Editing a minibinder against a nuclear transport factor 2 family protein

The starting design is a 93-residue minibinder that rests its third, fourth and fifth helices against its target, a nuclear transport factor 2 family protein from Actinomycetes. All structures and binding effects described here are computed, not measured.

Target sequence: MSIEKWFEDYDKLAETGDIEKLADMAVFPMNVVTDVPGGYAAAKQWTREEYVAAMKEAMGGGTADLNLRSKRTPHHLTENLCLVETEATMTIEGQEQTMRYADLLVRTEDGWAFQTMVQGGWGYGWEPAKRG

Starting design: GETKVERLVRLVKEHKDDESDDYPEEFYELVEELLEENGNSGKTEKIVRRRSRALWQVMKHHDVSAESLSLVFKIGSFSWIVFSFFLNYLINQ

Computed backbone of the complex, before any changes:
């Protein structure tokens, strides 16, 4: 299955909110790499359960027409490793807003899967690390 | 008078030098009220508190205008993708 077809399937599942099938498109633990407060970046690993919980919290009540569009650019590092850059565009109150993020896909026995997601802003709202 | 969004901005400025990233209860209450006013009532307390924490941290570490913050509430979506998009929007002003 091509990266393009794989993302078409992902986008369809994301649109319908089929969170368990979305989780099947990732390997766990999955890396999440993002901004954190203070001008830094950090990584966290999510279990399948943490990913599903995070996606369930994202269930929206909004009705705004956002006109979400995505342009994806795959960069094959090897036959089994693909870094995919996404440029997502929304129309918000008549203005286009653009965000860029990246995902590392790995080839598994079951096809391509997310191994790492790189997106800005997700570290805002994370609980402080527990002091030991 | 001062709008609720302007009060959010003022609250963050008053706590700018605090070492803790914990938001005051008044901040949570204002976020909840703004969500209700913009059609997003009925969210669980857990979700609203996570969003409040995210907004508080963004506003403490970035220069967020009342106008930009007002836009985030007017759009009103709590979907993971849309909220993440708005956090990125606020960070990159």
């Amino acid at each position: 299955m091509s990266i393009e077809k794989w993302f078409e399937d992902y986008d369809k599942l994301a649109e319908t909110g089929d969170i368990e099938k979305l989780a099947d498109m990732a390997v766990f633990p999955m890396n999440v790499v993002t901004d954190v407060p203070g001008g830094y970046a950090a990584a966290k690993q999510w279990t399948r359960e943490e990913y599903v919980a995070a996606m369930k919290e994202a269930m929206g009540g909004g009705t705004a027409d956002l006109n979400l569009r995505s342009k994806r650019t795959p960069h094959h590092l090897t036959e089994n490793l693909c870094l995919v850059e996404t440029e997502a565009t929304m129309t918000i109150e008549g203005q286009e807003q653009t965000m860029r993020y990246a995902d590392l896909l790995v080839r598994t026995e079951d096809g391509w899967a997310f191994q790492t997601m790189v997106q800005g802003g997700w570290g805002y709202g994370w609980e402080p690390a527990k002091r030991g | 008078g001062e709008t609720k969004v302007e009060r959010l901005v003022r609250l963050v400025k008053e706590h700018k030098d605090d070492e803790s990233d914990d938001y005051p209860e008044e901040f949570y209450e204002l976020v909840e009220e703004l969500l209700e006013e913009n059609g997003n009532s009925g969210k669980t307390e857990k979700i609203v508190r996570r969003r409040s924490r995210a907004l508080w941290q963004v506003m403490k570490h970035h220069d967020v205008s009342a106008e930009s913050l007002s836009l985030v509430f007017k759009i009103g979506s709590f979907s993971w993708i849309v909220f993440s998009f708005f956090l990125n929007y606020l960070i990159n002003q």

On helix 3, the binder's R50 forms a salt bridge with target E57, and its H61 lies against target P37. Binder residues A54, Q57, V58, H62 and I91 gather around target Y124. Helix 4 meets target I92, while helix 5 sets the binder's F85 against strand residues of the target, including M90 and M99. Each variant is made from and compared with the parent sequence, meaning the best design so far.

Do M59L, G76A and F85Q together disrupt the binder's association with the target?

Result: Yes, predicted association is weaker, and the parent sequence stays. Binder M59 and G76 have no steady target contact, whereas F85 lies against target A88, M90, Q97, T98 and M99. The variant cannot be placed on the target with confidence. Losing the aromatic ring is a plausible cause, but this variant cannot separate the three edits.

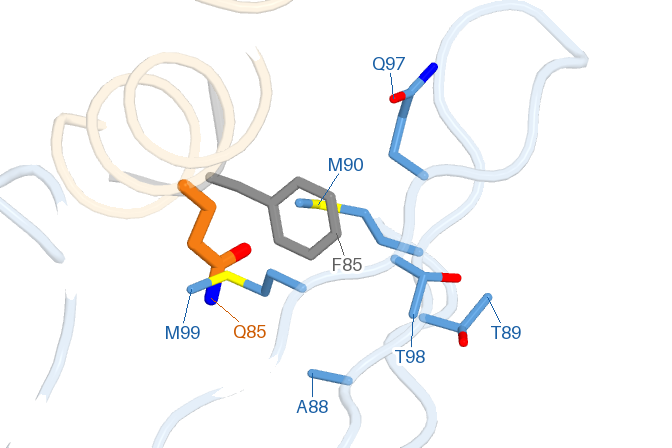
The F85Q edit near target M90, Q97 and M99, with the old side chain gray, the new one orange and target residues blue. Throughout, dashed lines are the polar contacts of just the one model drawn; only those that persist from model to model count as bonds in the text.

What do Q57N, I75Y and V82S do to the interaction with the target?

Result: They tighten the predicted interaction, and all three enter the parent sequence. The binder's shorter N57 still meets target P37 and Y124, but hydrogen bonds to the backbone of Y124 instead of G125. On helix 4, Y75 keeps the contacts with target L66 and I92 and adds E93. On helix 5, S82 only grazes target L66, where valine rested more fully. No single edit can be given the credit.

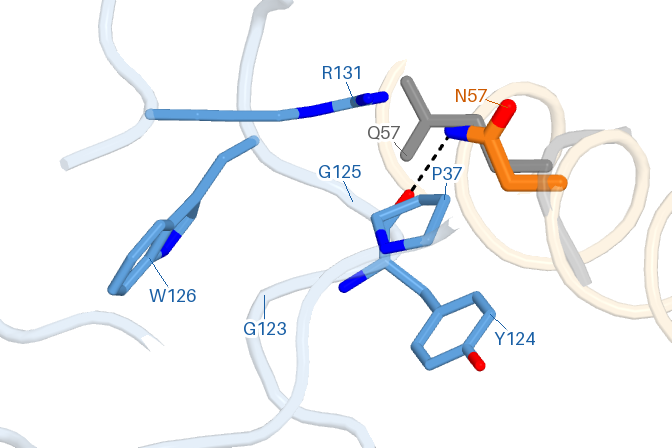
The Q57N edit beside target P37, Y124 and G125.

Should you prioritize F85Q alone when choosing which binders to make?

Result: No, predicted binding falls sharply, and the edit is dropped. The parent's F85 covers target A88, M90, Q97 and M99, and with glutamine no reliable bound arrangement emerges. A polar amide is probably a poor substitute for a flat, nonpolar ring among methionines.

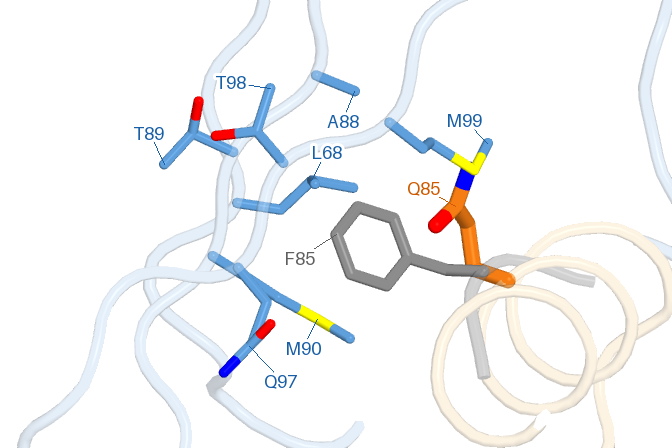
The F85Q variant laid onto the earlier design's pose, near target A88, M90 and M99.

Would you expect K43L to loosen this binder's hold on the target?

Result: No, the modelled hold is about the same, and the parent sequence keeps K43. Either side chain in this binder loop just brushes target G60 and G61, so there seems to be little for leucine to gain. Elsewhere, binder R53 loses its salt bridge with target E127 at no evident cost.

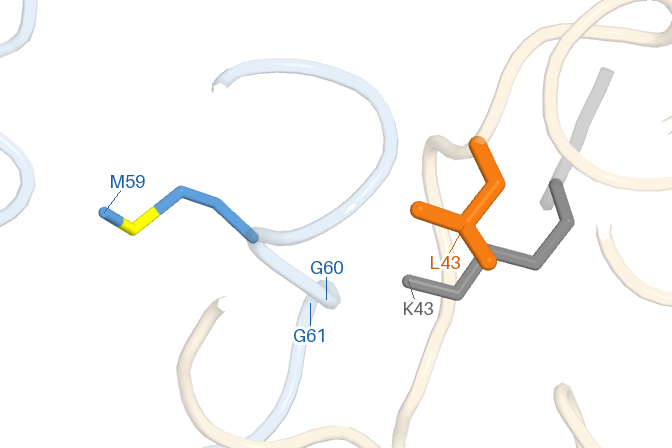
The K43L edit near target G60 and G61.

Does S84F disrupt association with the target?

Result: No, predicted association is essentially unaffected, and the edit is not kept. Serine on helix 5 hardly reaches target W122, while phenylalanine rests against both G121 and W122. Added contact does not always make a better design.

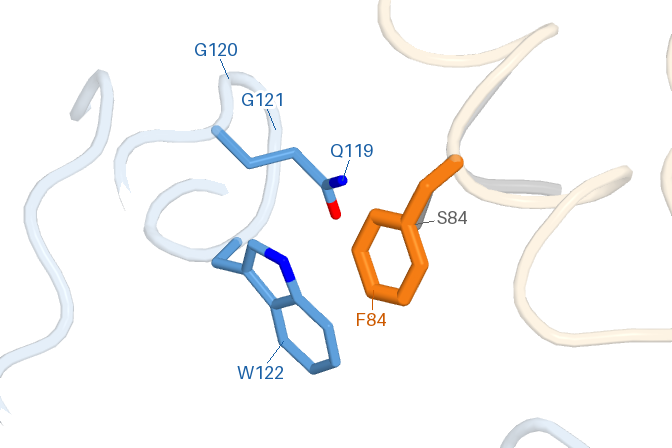
The S84F edit beside target G121 and W122.

What do H61Y, F78A, I81F and N88L do to the interaction?

Result: Nothing notable; the computed interaction holds, and the parent sequence is unchanged. Binder Y61 adds target G38 to its P37 contact, and F81 reaches target L68, M90 and M99. Meanwhile, binder A78 gives up the ring's packing against target G62, T63 and A64, and L88 stays against target M99 and G120 but loses the hydrogen bond to the G120 backbone. Gains and losses may cancel.

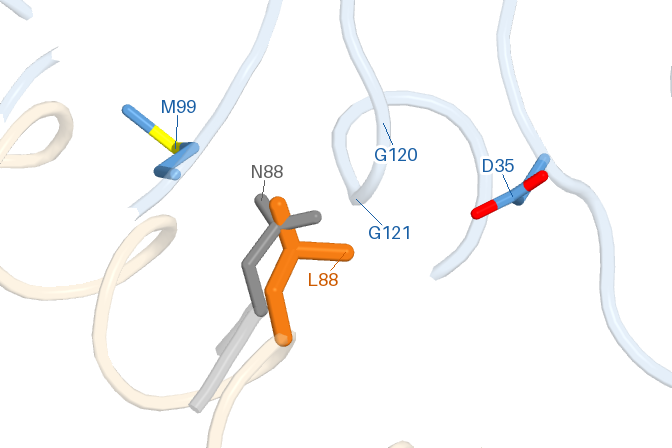
The N88L edit beside target M99 and G120.

Should you prioritize a variant carrying N40A, F78A, S79A and W80G?

Result: Yes, predicted binding rises, and all four edits join the parent sequence. Binder position 40 makes no steady contact before or after, and A78 and A79 only skim the target around G60. At the start of helix 5, G80 gives up tryptophan's packing against target A58 and W122, but keeps the backbone hydrogen bond with A58 and adds one with target E57. Smaller side chains may let the two backbones fit together better, though the edits' separate effects are unknown.

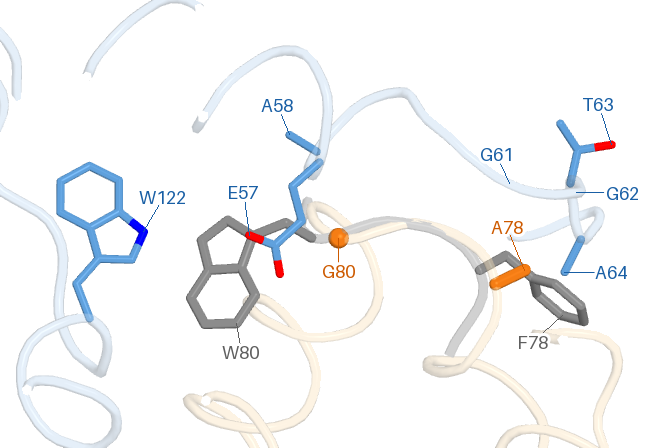
The F78A and W80G edits near target E57, A58, G62 and W122.

Would you expect Y89N to loosen the hold?

Result: No, it tightens the predicted hold and is carried forward. Tyrosine on helix 5 leans on target Q97, which asparagine scarcely reaches. Its neighbours gain contacts, however: binder S82 with target M90, binder F85 with target T89, and binder F86 with target Q97. Binder Y75 loses target L66. Removing the bulky ring may let helix 5 settle against the target's strands.

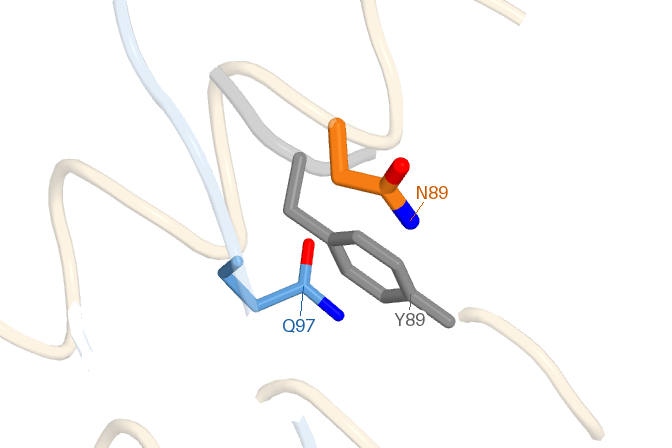
The Y89N edit beside target Q97.

Does H61L disrupt the binder's association with the target?

Result: Yes, predicted association is severely disrupted, so H61 stays. This histidine on helix 3 rests on target P37 and hydrogen bonds to the backbone of G38. Leucine does neither and meets target G39 and Y124 instead, while binder H62 loses both its packing and its hydrogen bond with Y124. Contacts also rearrange along helix 5. A flat ring may be needed to seat this end of helix 3 against the proline.

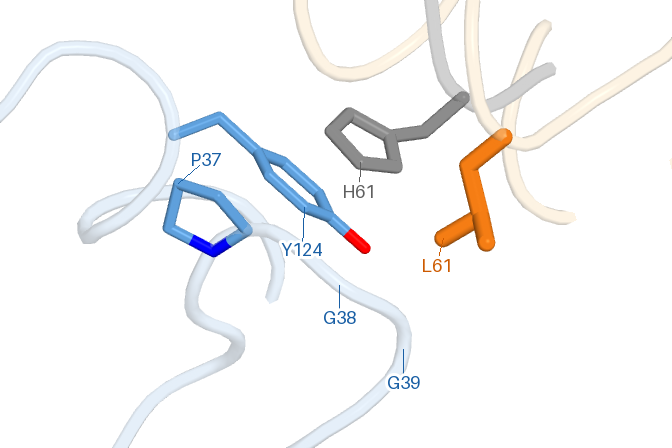
The H61L edit among target P37, G38, G39 and Y124.

What happens to the interaction with K43A, V58M and H61M?

Result: The modelled interaction loosens greatly, and none of the edits is kept. Binder A43 loses a faint contact with the target's glycine loop, and M58 meets target Y124 as valine did. Binder M61 touches target G38 but loses P37 and the hydrogen bond. Among other losses, binder H62 again stops packing against target Y124. The resemblance to H61L points to position 61, although the other edits may contribute.

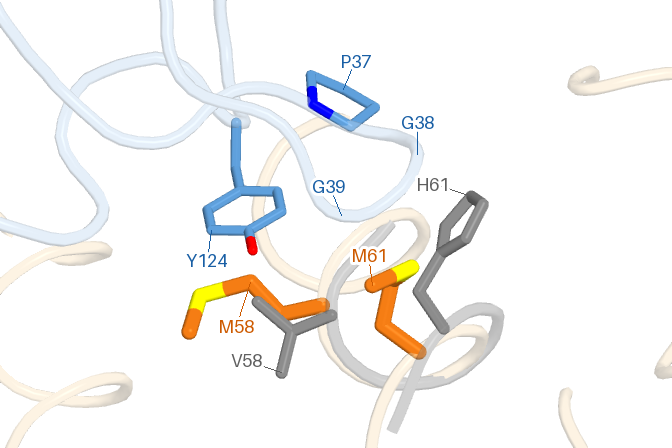
The H61M and V58M edits near target P37, G38 and Y124.

Is a variant with I47A, H61Y and F83P one to prioritize?

Result: No, predicted binding falls steeply, and the parent sequence stands. Binder A47 retains little of isoleucine's contact with target E57, while Y61 lies against target P37 and G38. The whole binder shifts, and its R53 stops packing against target G125 and E127. Binder position 83 has no steady target contact in either form, but proline lacks the backbone hydrogen a helix relies on and could distort helix 5.

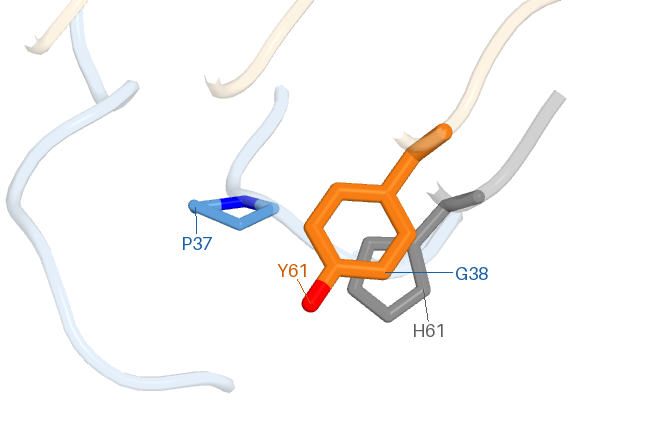
The H61Y edit beside target P37 and G38.

Would you expect N89S to loosen the binder's hold?

Result: No, the predicted hold is about the same, and N89 remains. Both small polar side chains only graze target Q97, and binder I81 gains a contact with target L66. This fits the idea that the earlier gain comes from removing tyrosine's bulk more than from anything specific to asparagine.

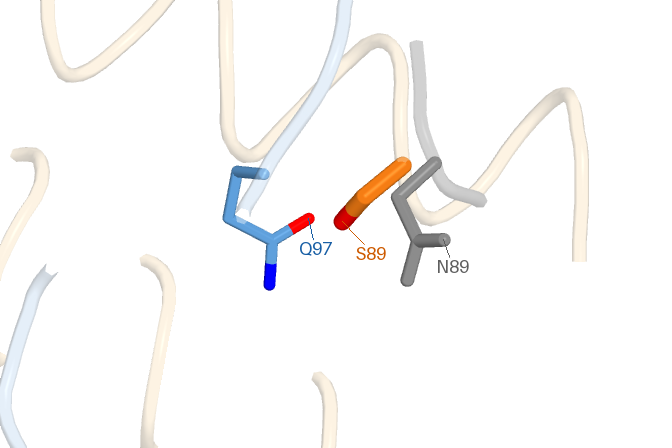
The N89S edit beside target Q97.

Does G76A on its own disrupt association?

Result: Yes, computed association is weaker, and glycine stays. Neither residue at this helix 4 position makes steady contact with the target, so the contacts do not explain the loss. The added methyl group might crowd the binder's own fold.

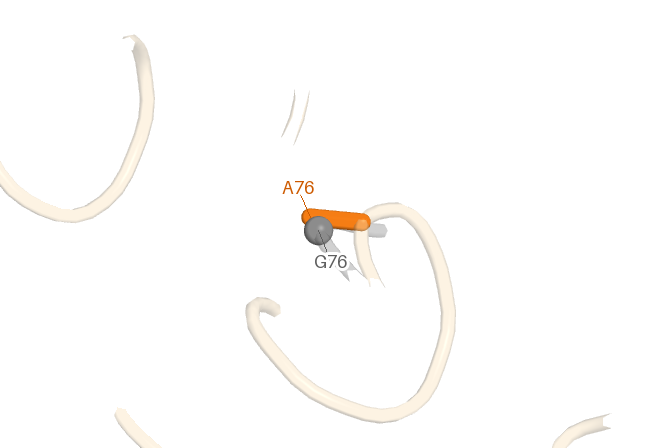
The G76A edit, with no target residue close enough to be drawn.

What does H61Y alone do to the interaction?

Result: Very little; the predicted interaction holds, and the parent sequence keeps histidine. Tyrosine loses the hydrogen bond to the backbone of target G38 but lies against both P37 and G38. Since leucine and methionine both lose P37, a ring against the proline appears to matter more than the hydrogen bond. This also suggests that the earlier loss with I47A and F83P depends on one or both of those edits.

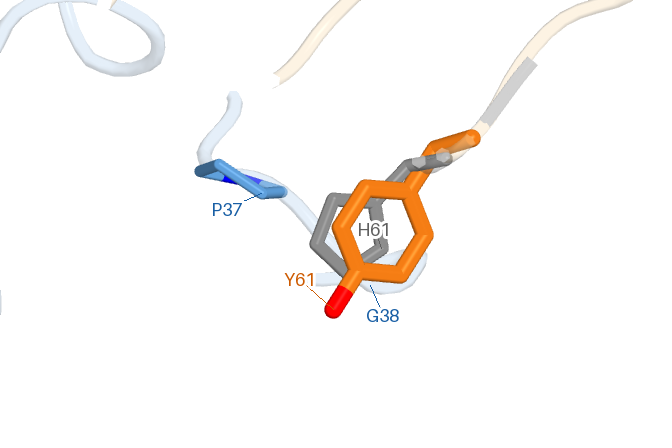
The H61Y edit with target P37 and G38.

Should you prioritize the combination of R53I, A79L, F85I and F86M?

Result: No, predicted binding falls, and the edits are set aside. Binder I53 cannot form arginine's salt bridge with target E127. Binder I85 keeps target M90, Q97 and M99 but no longer reaches L68, A88, T89 or T98. Binder L79 settles against target T63 and L66, and M86 keeps phenylalanine's partners, target M90 and Q97. Reduced coverage at position 85 is a likely contributor, though it is not tested alone.

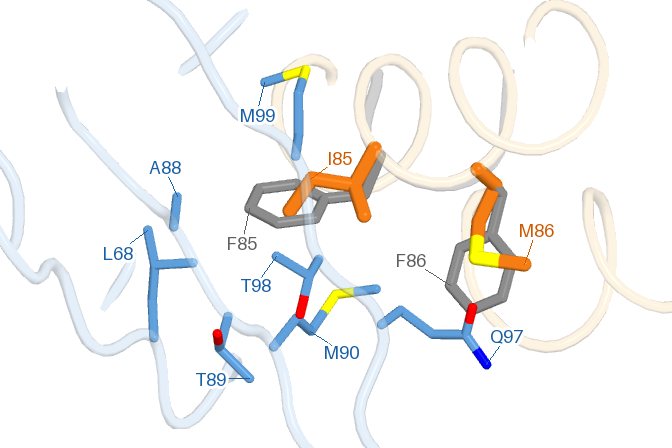
The F85I and F86M edits near target L68, M90, Q97 and M99.

Would you expect F83P, F85Q and F86L to loosen the hold?

Result: Yes, the modelled hold is far looser, and the parent sequence is retained. The binder shifts, with its Q85 leaving the strands for target W122 and its L86 meeting target I92 in place of M90 and Q97. Hydrogen bonds from binder H62 to target Y124 and from binder I81 to target A58 disappear. F85Q is already damaging alone in an earlier parent, and P83, still without a steady target contact, may add strain to the helix.

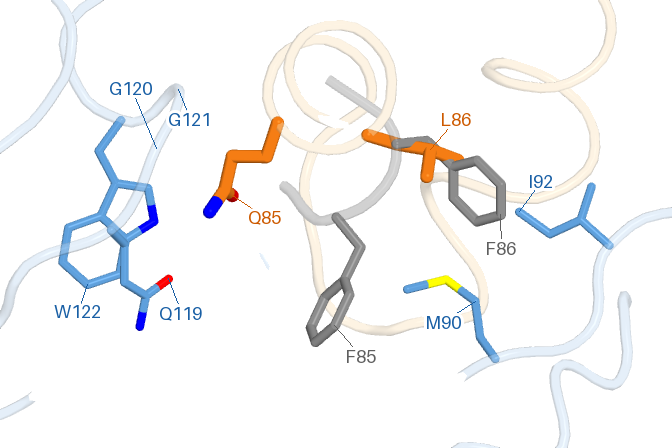
The F85Q and F86L edits near target M90, I92 and W122, with the old binder laid onto the new pose.

Do H61Y, L71Y and F86N disrupt association with the target?

Result: Yes, predicted association weakens, and the edits are not adopted. Binder Y61 again meets target P37 and G38, and Y71 turns a faint touch on target Q95 into packing and a hydrogen bond. Binder N86 hydrogen bonds to target Q97 but gives up the ring's packing against M90 and Q97, while binder F85 loses target L68 and T89. With H61Y neutral alone, one reading is that the new hydrogen bonds do not repay the lost nonpolar contact.

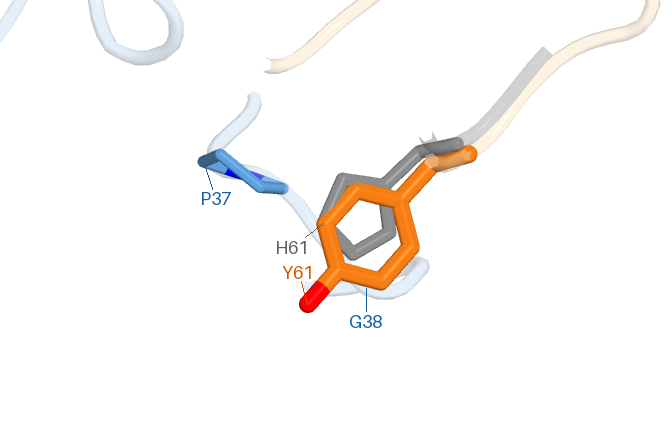
The H61Y edit next to target P37 and G38.

The best design overall is the parent sequence established by Y89N, which carries N40A, Q57N, I75Y, F78A, S79A, W80G, V82S and Y89N. Its interface is modelled with confidence, and it is predicted to bind far better than the starting design.

Final design: GETKVERLVRLVKEHKDDESDDYPEEFYELVEELLEENGASGKTEKIVRRRSRALWNVMKHHDVSAESLSLVFKYGSAAGISFSFFLNNLINQ

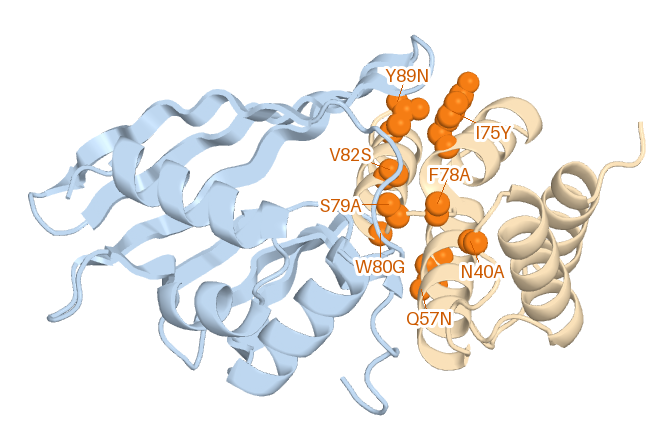
The whole final complex, with the target pale blue, the binder pale orange and side chains that differ from the start as orange spheres.

Against this target, the predictions favor a large nonpolar ring at binder position 85, spread over the strand surface around target M90 and M99, with binder F86 alongside. They also favor histidine or tyrosine at binder position 61 against target P37, with the binder's N57, V58 and H62 gathered around target Y124. In the best model, binder R50 and R53 pair with target E57 and E127, and binder Y75 rests on target I92, E93 and Q95, though their individual worth is untested.

Elsewhere the predictions favor small side chains: asparagine or serine at binder position 89, glycine at 76 and, as a group, alanines at 78 and 79 with glycine at 80, where the binder's backbone hydrogen bonds to target A58. On the binder, they argue against glutamine at 85 and leucine at 61 and, less directly, against methionine at 61, isoleucine at 85, asparagine at 86 and proline within helix 5.